Side-chain replacements in a minibinder against an ArsR family regulator

The target is an ArsR family transcriptional regulator from Alphaproteobacteria.

Target sequence: MDDAKDRMITALSALAYGPRLDIFRYLVRAEPAGAYAGNIAEALDMRANTLSANLSILTRAGLISSTREGRFILYRANLGMMDTLLSYLTEDCCGGRKNTPSC

Starting minibinder: MMTREELIARGRELAEKKGMKPEEPDYLDPGYTVIEFAPDDFNPVEDKWIHVAYNEDDPEDSSIILIDGNNIVLEAENDSEDFEEILAIMEAYL

Co-folded model of the target and the binder:
């Protein structure tokens, strides 16, 4: 099995749902501070139970990370994972050049 | 409508019958409990798993959620008239 391909499919699958894409983009815009679940729920007008499941899906896919800050969980976009995904999709573009947006 | 302990017990019963194992509870915000059940060697795109979320401040905003391959497939809300029917569907799905 191609482990890199499986990880990319997992990430793409996790983003292929409008609300999860909105959560991810919200967290990208929140860098470097991140955001708590309450901030995300208010900004996106999302019910708390639905948000908790979608955050877990994104976390398990490696697209976001979490850290405990006291009684709260701080969420952050995993920009390294996003860079990996974009590189995977564009690998071997233009006769083998890598990581070139103009390719 | 169920208490936190009752809702978690219903999710645990469903999950453990299918060989899933619990993770420790965590918090989303103060007053919100999350516990998840997943199989060993979990694969997010191929495996099914159970997410239980209980809102201590608003118990109606609590649910058992079945997830399959990064998709939320079924949700049994604590205040749903169809709660038992939805759980039976979850059990058949798993």
């Amino acid at each position: 099995m191609d482990d890199a391909k499986d990880r990319m499919i997992t990430a793409l699958s996790a983003l292929a749902y409008g609300p999860r894409l909105d959560i991810f983009r919200y967290l990208v815009r929140a860098e470097p501070a991140g955001a708590y679940a309450g901030n995300i729920a208010e900004a996106l007008d999302m019910r708390a139970n639905t948000l908790s499941a979608n955050l877990s899906i994104l976390t398990r896919a490696g697209l976001i990370s979490s850290t405990r800050e006291g009684r709260f969980i701080l969420y952050r976009a995993n920009l390294g994972m996003m860079d990996t995904l974009l590189s995977y999709l564009t690998e071997d573009c233009c006769g083998g050049r890598k990581n070139t947006p103009s390719c | 409508m169920m208490t936190r302990e009752e809702l978690i017990a219903r999710g645990r019963e469903l999950a453990e019958k299918k060989g899933m194992k619990p993770e420790e509870p965590d918090y989303l915000d103060p007053g919100y409990t999350v516990i998840e059940f997943a199989p060993d060697d979990f694969n997010p795109v191929e495996d099914k798993w159970i997410h239980v979320a209980y809102n201590e401040d608003d118990p109606e905003d609590s649910s058992i959620i079945l997830i399959d391959g990064n998709n939320i497939v079924l949700e049994a809300e604590n205040d749903s008239e169809d709660f038992e029917e939805i759980l039976a569907i979850m059990e058949a799905y798993l």

All structures and outcomes described here are computed predictions, not measurements.

The first candidate carries the binder loop replacements Y27F and V45Q and is predicted to bind more weakly than the start. Position 27 only grazes the target with either ring. The polar Q45 keeps valine's contact with target T10 but not with I9, and other losses include the salt bridge from binder D26 to target R68. Neither replacement can be blamed alone, and the start remains the working design.

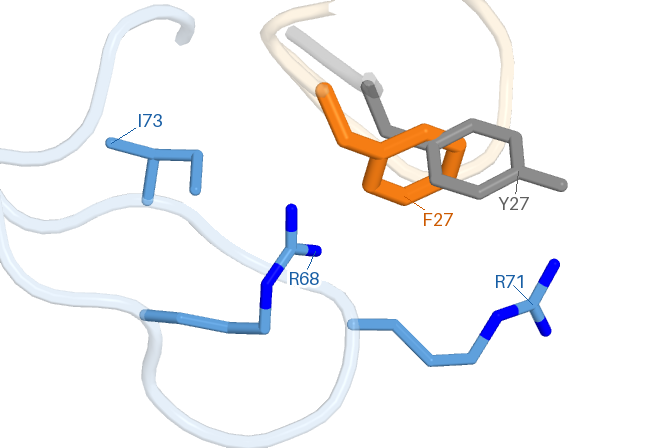
Y27F near target R68, R71 and I73, with the old side chain gray, the new one orange and target residues blue. Dashes in these pictures mark polar contacts in a single prediction; the text goes by what most predictions agree on, which may be fewer bonds.

D26N leaves the prediction essentially unchanged. The neutral amide gives up this loop's salt bridge to target R68 and merely brushes I73, which suggests that the charge pair contributes little here. The replacement is not kept.

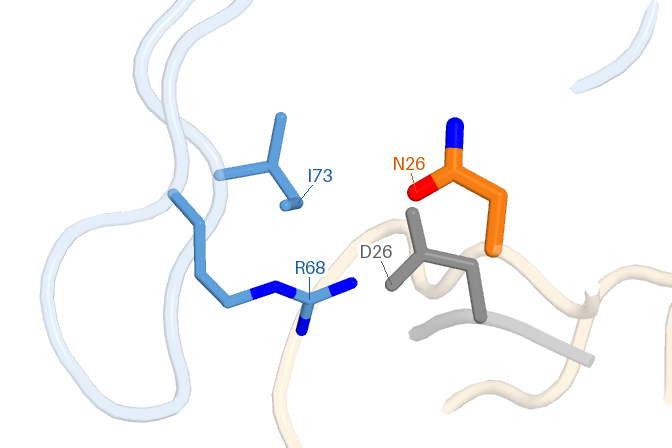
D26N beside target R68 and I73.

F42W with V45A comes out behind in the prediction. Both are loop positions: the larger ring still lies against target R60, while alanine reaches target T10 but no longer I9. Binder E23 and D26 also lose their salt bridges. Like glutamine, alanine may be a poor substitute for valine, though neither is tested alone.

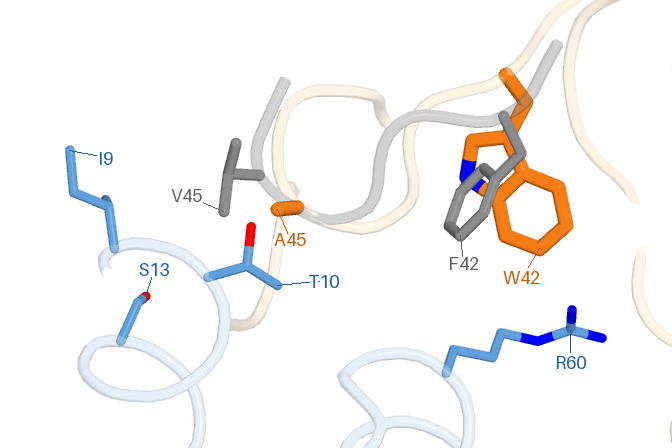
V45A and F42W with target I9, T10, S13 and R60.

The pairing of L28M and D61A is predicted to bind about as well as the working design and is not adopted. Methionine covers the same target residues as leucine, A37, A48 and S52. In another loop, binder A61 has a backbone hydrogen bond to target N49, where aspartate had a salt bridge to R47.

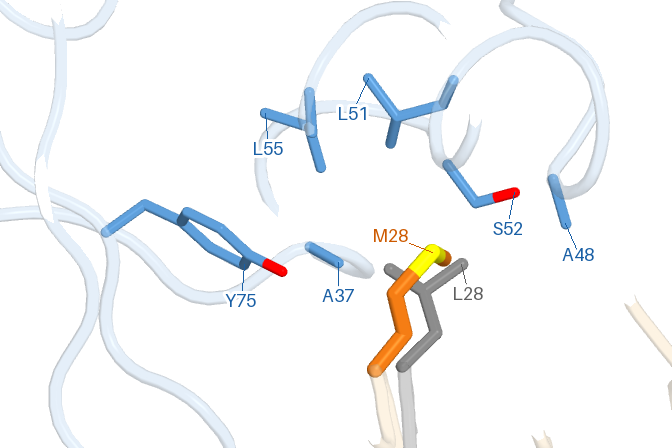
L28M among target A37, A48, L51, S52, L55 and Y75.

D29E together with E36K is disfavored by the calculation. The longer loop acid stays against target F72 but loses its hydrogen bond to the backbone of G38. On the binder's second strand, E36 had a hydrogen bond to target S56 and a salt bridge to R60, whereas lysine hardly engages either. A positive charge beside arginine is a plausible cost, although the replacements are not separated.

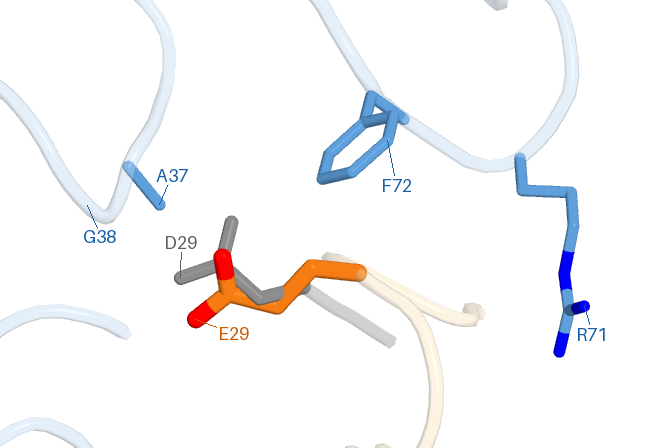
D29E with target A37, G38, R71 and F72.

With E23S, on the first strand, the binder is predicted to bind worse. Glutamate forms a salt bridge with target R60, while the short, neutral serine makes no lasting contact with the target. Because this is the only replacement, it points to a useful role for that charge pair.

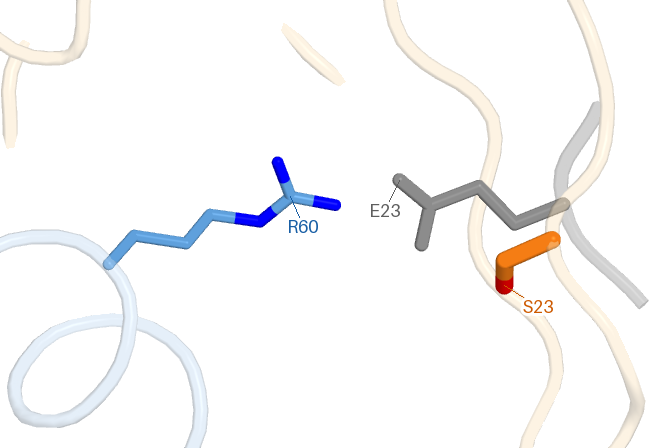
E23S and target R60.

The candidate bearing E23I and D26L comes out behind in the prediction. Isoleucine rests against target R60 without pairing with its charge, and leucine leaves target R68 for S56. Binder E24 gains a backbone hydrogen bond to R60, but binder P44 and N70 lose contacts with target T10. As with serine, the missing acid at position 23 may explain the result.

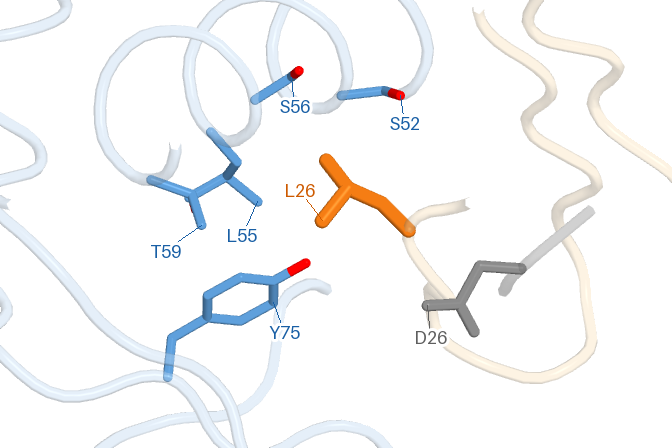
D26L near target S52, L55, S56, T59 and Y75, with the old binder superimposed on the new pose.

Combining A53V and N70M gives a binder predicted to bind more tightly. On the third strand, valine keeps alanine's contact with target N49. In the loop, N70 had a hydrogen bond to the backbone of target T10 and touched A14 and I57. Methionine instead lies along target T10, S13 and A14, preserving the backbone hydrogen bond to R20. Elsewhere, binder D26 gains contact with target I73 and binder Y27 hydrogen-bonds to target S56, while some packing is lost, including that of binder V45 on target I9. Fuller nonpolar coverage of the target helices may account for the gain, but the credit cannot be divided. Both replacements enter the working design.

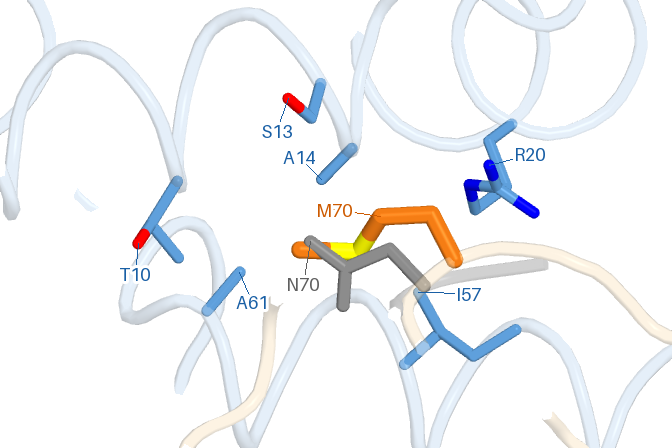
N70M among target T10, S13, A14, R20, I57 and A61.

F42W with S63I is strongly disfavored by the calculation. The candidate cannot be placed reliably on the target, so its contacts are unknown. Previously, F42 lay against target R60, and S63, on the fourth strand, hydrogen-bonded to target N49. Isoleucine lacks the hydroxyl for that bond and might crowd the site. Tryptophan may also contribute, since both candidates containing it fall behind.

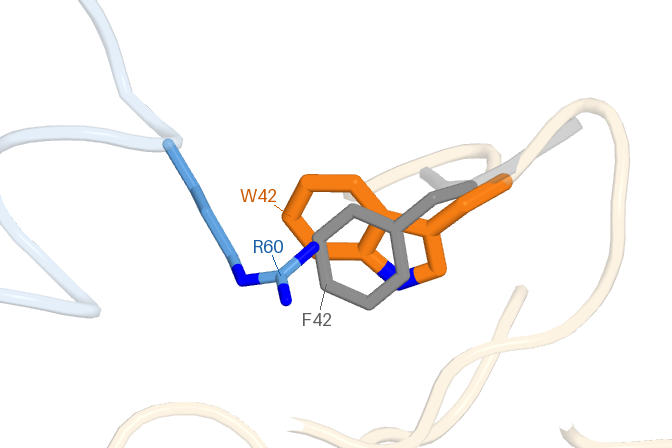
F42W beside target R60, with the variant superimposed on the earlier design's pose.

D61A, now on its own, comes out ahead in the prediction and joins the working design. This loop position loses its salt bridge to target R47 and keeps the backbone hydrogen bond to N49 that aspartate also makes by this stage. The contacts do not explain the gain. The same replacement made no clear difference alongside L28M in the starting design, so its effect may depend on context.

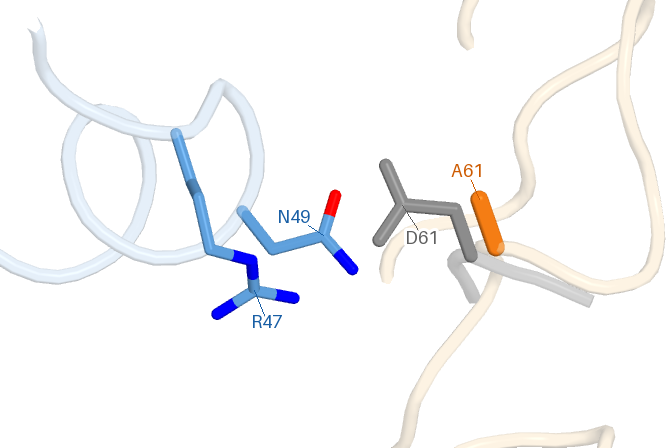
D61A with target R47 and N49.

E36D plus P44Y is predicted to bind much more weakly. The shorter acid retains the hydrogen bond to target S56 but loses the salt bridge to R60. Tyrosine touches target T10 and R60 as proline did, though it removes proline's restraint on the loop backbone. Binder Y27 also shifts from target S56 to R68. The lost charge pair and altered loop geometry could both contribute.

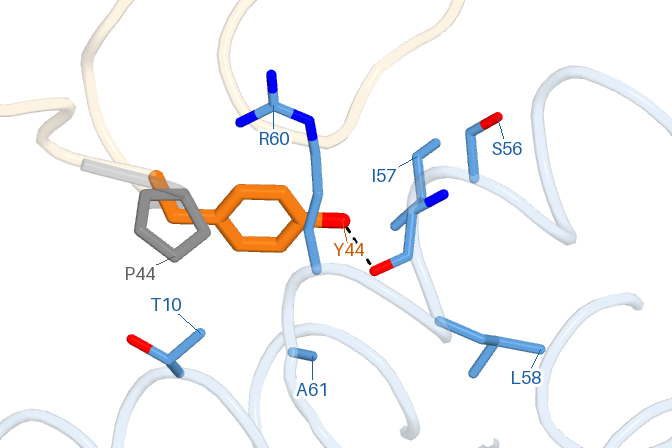
P44Y with target T10, S56, I57, L58, R60 and A61.

Y27Q combined with E36Y falls far behind in the prediction. In the working design, Y27 hydrogen-bonds to target S56, lies against S56 and T59, and makes a backbone hydrogen bond to Y75. Glutamine only skims target R68, R71 and I73. The new tyrosine at binder position 36 touches target S56 but lacks glutamate's hydrogen bond and its salt bridge to R60. Removing these anchors on the same helix together probably explains the large decline.

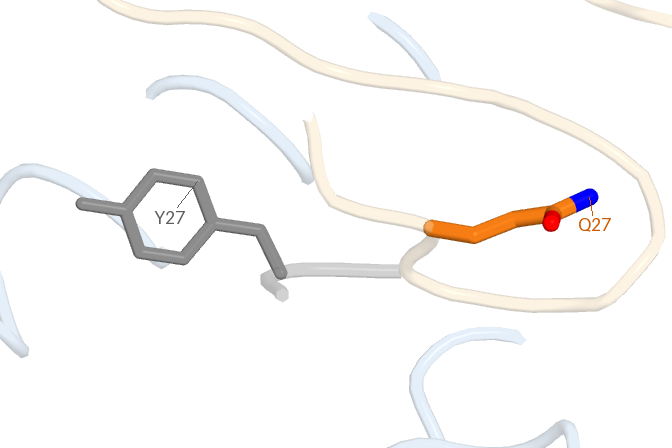
Y27Q, with the old binder superimposed on the new pose and no target residue near enough to be drawn.

For W49M, on the third strand, predicted binding is about the same. Methionine stays against target R60 but gives up tryptophan's hydrogen bond to S56 and its contact with I57. The indole ring therefore appears dispensable, at least when another sizeable nonpolar group takes its place. The working design keeps tryptophan.

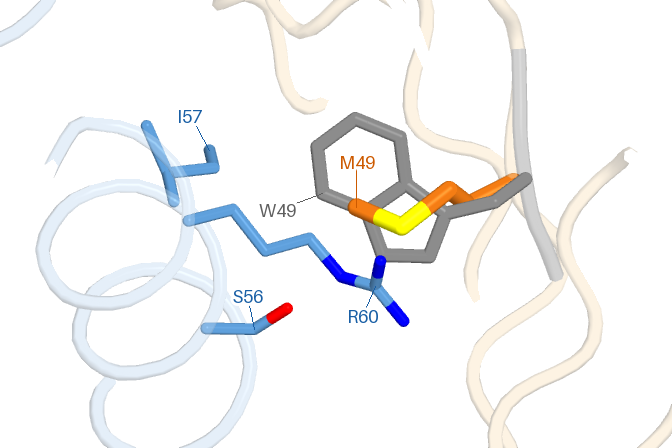
W49M beside target S56, I57 and R60.

N43H with L74R comes out level in the prediction and is not carried forward. Neither original residue holds a contact with the target. The loop histidine now touches and hydrogen-bonds to target D6, while arginine on the fifth strand remains unengaged. An added hydrogen bond thus need not improve a design.

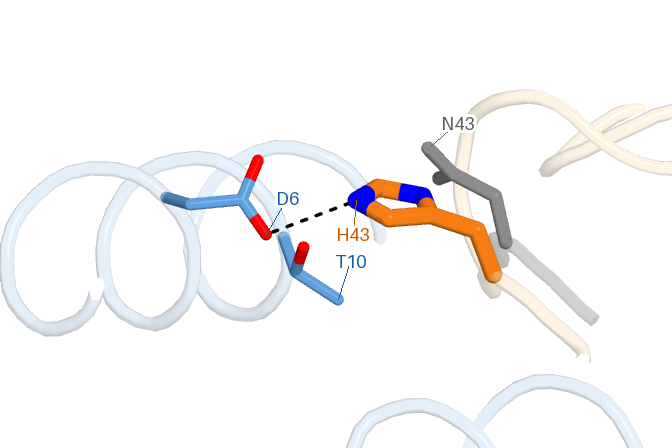
N43H near target D6 and T10.

E36D alone is predicted to bind worse. Here aspartate keeps the salt bridge to target R60 and loses the hydrogen bond to S56, the reverse of its behavior alongside P44Y. Binder Y27 again leaves S56. Together, these candidates suggest that glutamate's extra methylene group lets one carboxylate reach both partners.

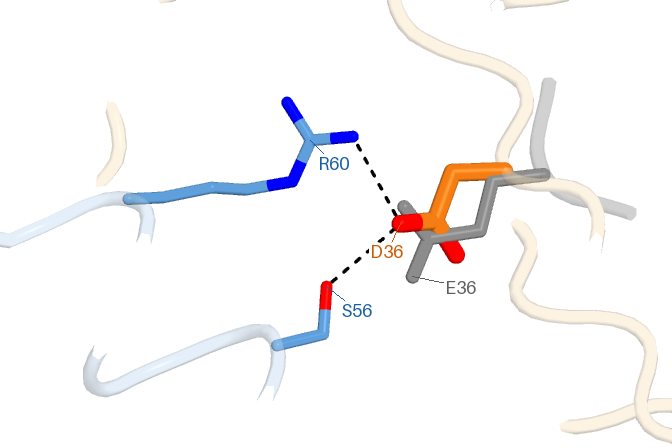
E36D with target S56 and R60.

M70L is disfavored by the calculation. Leucine preserves the contacts with target S13 and A14 and the backbone hydrogen bond to R20, but touches I57 in place of T10. Both side chains are nonpolar, so methionine's advantage probably lies in how its longer, unbranched chain follows the helix.

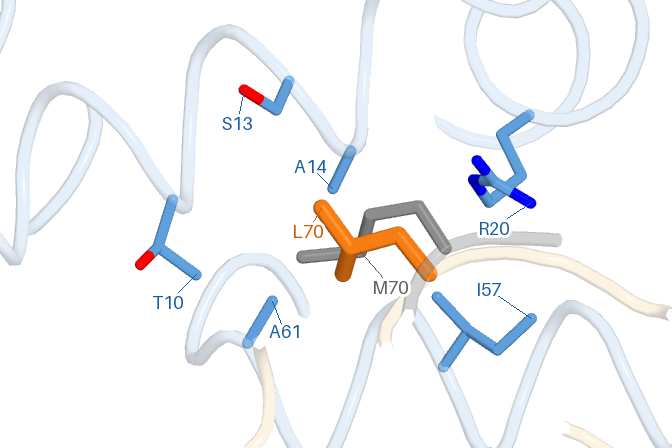
M70L among target T10, S13, A14, R20, I57 and A61.

P30E with N43H makes no appreciable difference to predicted binding and is not kept. The loop glutamate forms a salt bridge with target R71, which proline simply rested against, and stays on F72. Histidine again bonds to target D6. Binder Y27, however, loses its hold on target S56 and Y75, which may offset these additions.

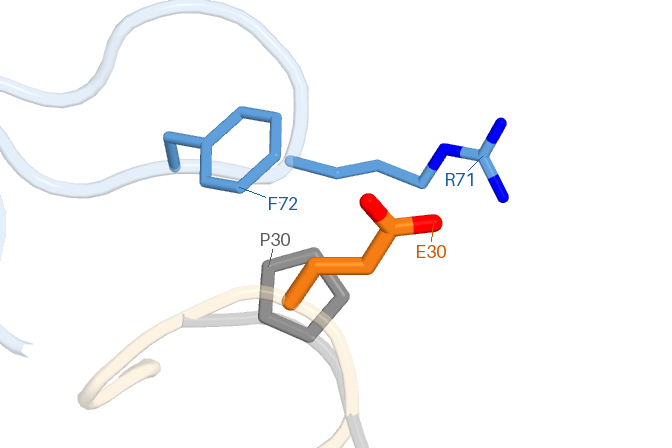
P30E beside target R71 and F72.

The best design overall carries A53V, D61A and N70M. It is predicted to bind far better than the start, with a confidently modelled interface.

Final sequence: MMTREELIARGRELAEKKGMKPEEPDYLDPGYTVIEFAPDDFNPVEDKWIHVVYNEDDPEASSIILIDGMNIVLEAENDSEDFEEILAIMEAYL

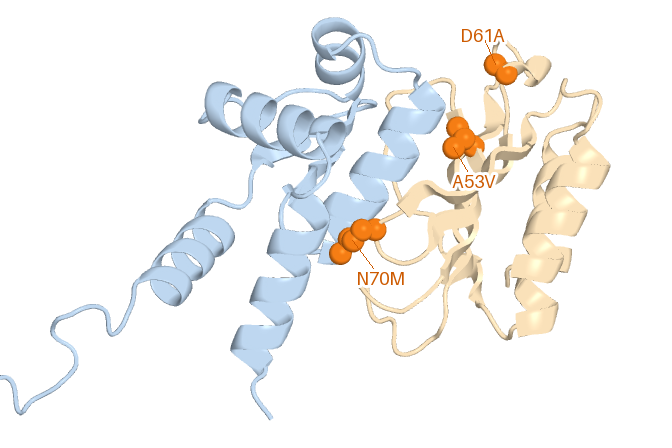
The final complex, with the target pale blue, the binder pale orange and the side chains of A53V, D61A and N70M as orange spheres.

The predictions favor a binder that meets target R60 with acids and nonpolar packing together. Glutamates at binder positions 23 and 36 supply the charge, and the latter is long enough to reach target S56 as well. Binder F42, P44 and W49 surround the arginine, with methionine tolerated at 49, while binder Y27 covers target S56 and T59. Along target T10, S13 and A14, methionine at binder position 70 is preferred to leucine.

Around target N49, the favored design has valine at binder position 53, alanine at 61 and a hydrogen-bonding serine at 63, although only alanine's benefit is isolated. Binder H51, I65, I67 and I72 cover target A53, and binder E75 and E77 pair with target R47, but these positions are untested.

The calculations argue against removing the acid at binder position 23 or shortening the one at 36. On the less direct evidence of paired replacements, they also discourage lysine or tyrosine at 36, glutamine at 27, bulkier residues at 42, 44 and 63, and alanine or glutamine at 45. Salt bridges from binder loop positions 26, 30 and 61 bring no evident predicted benefit.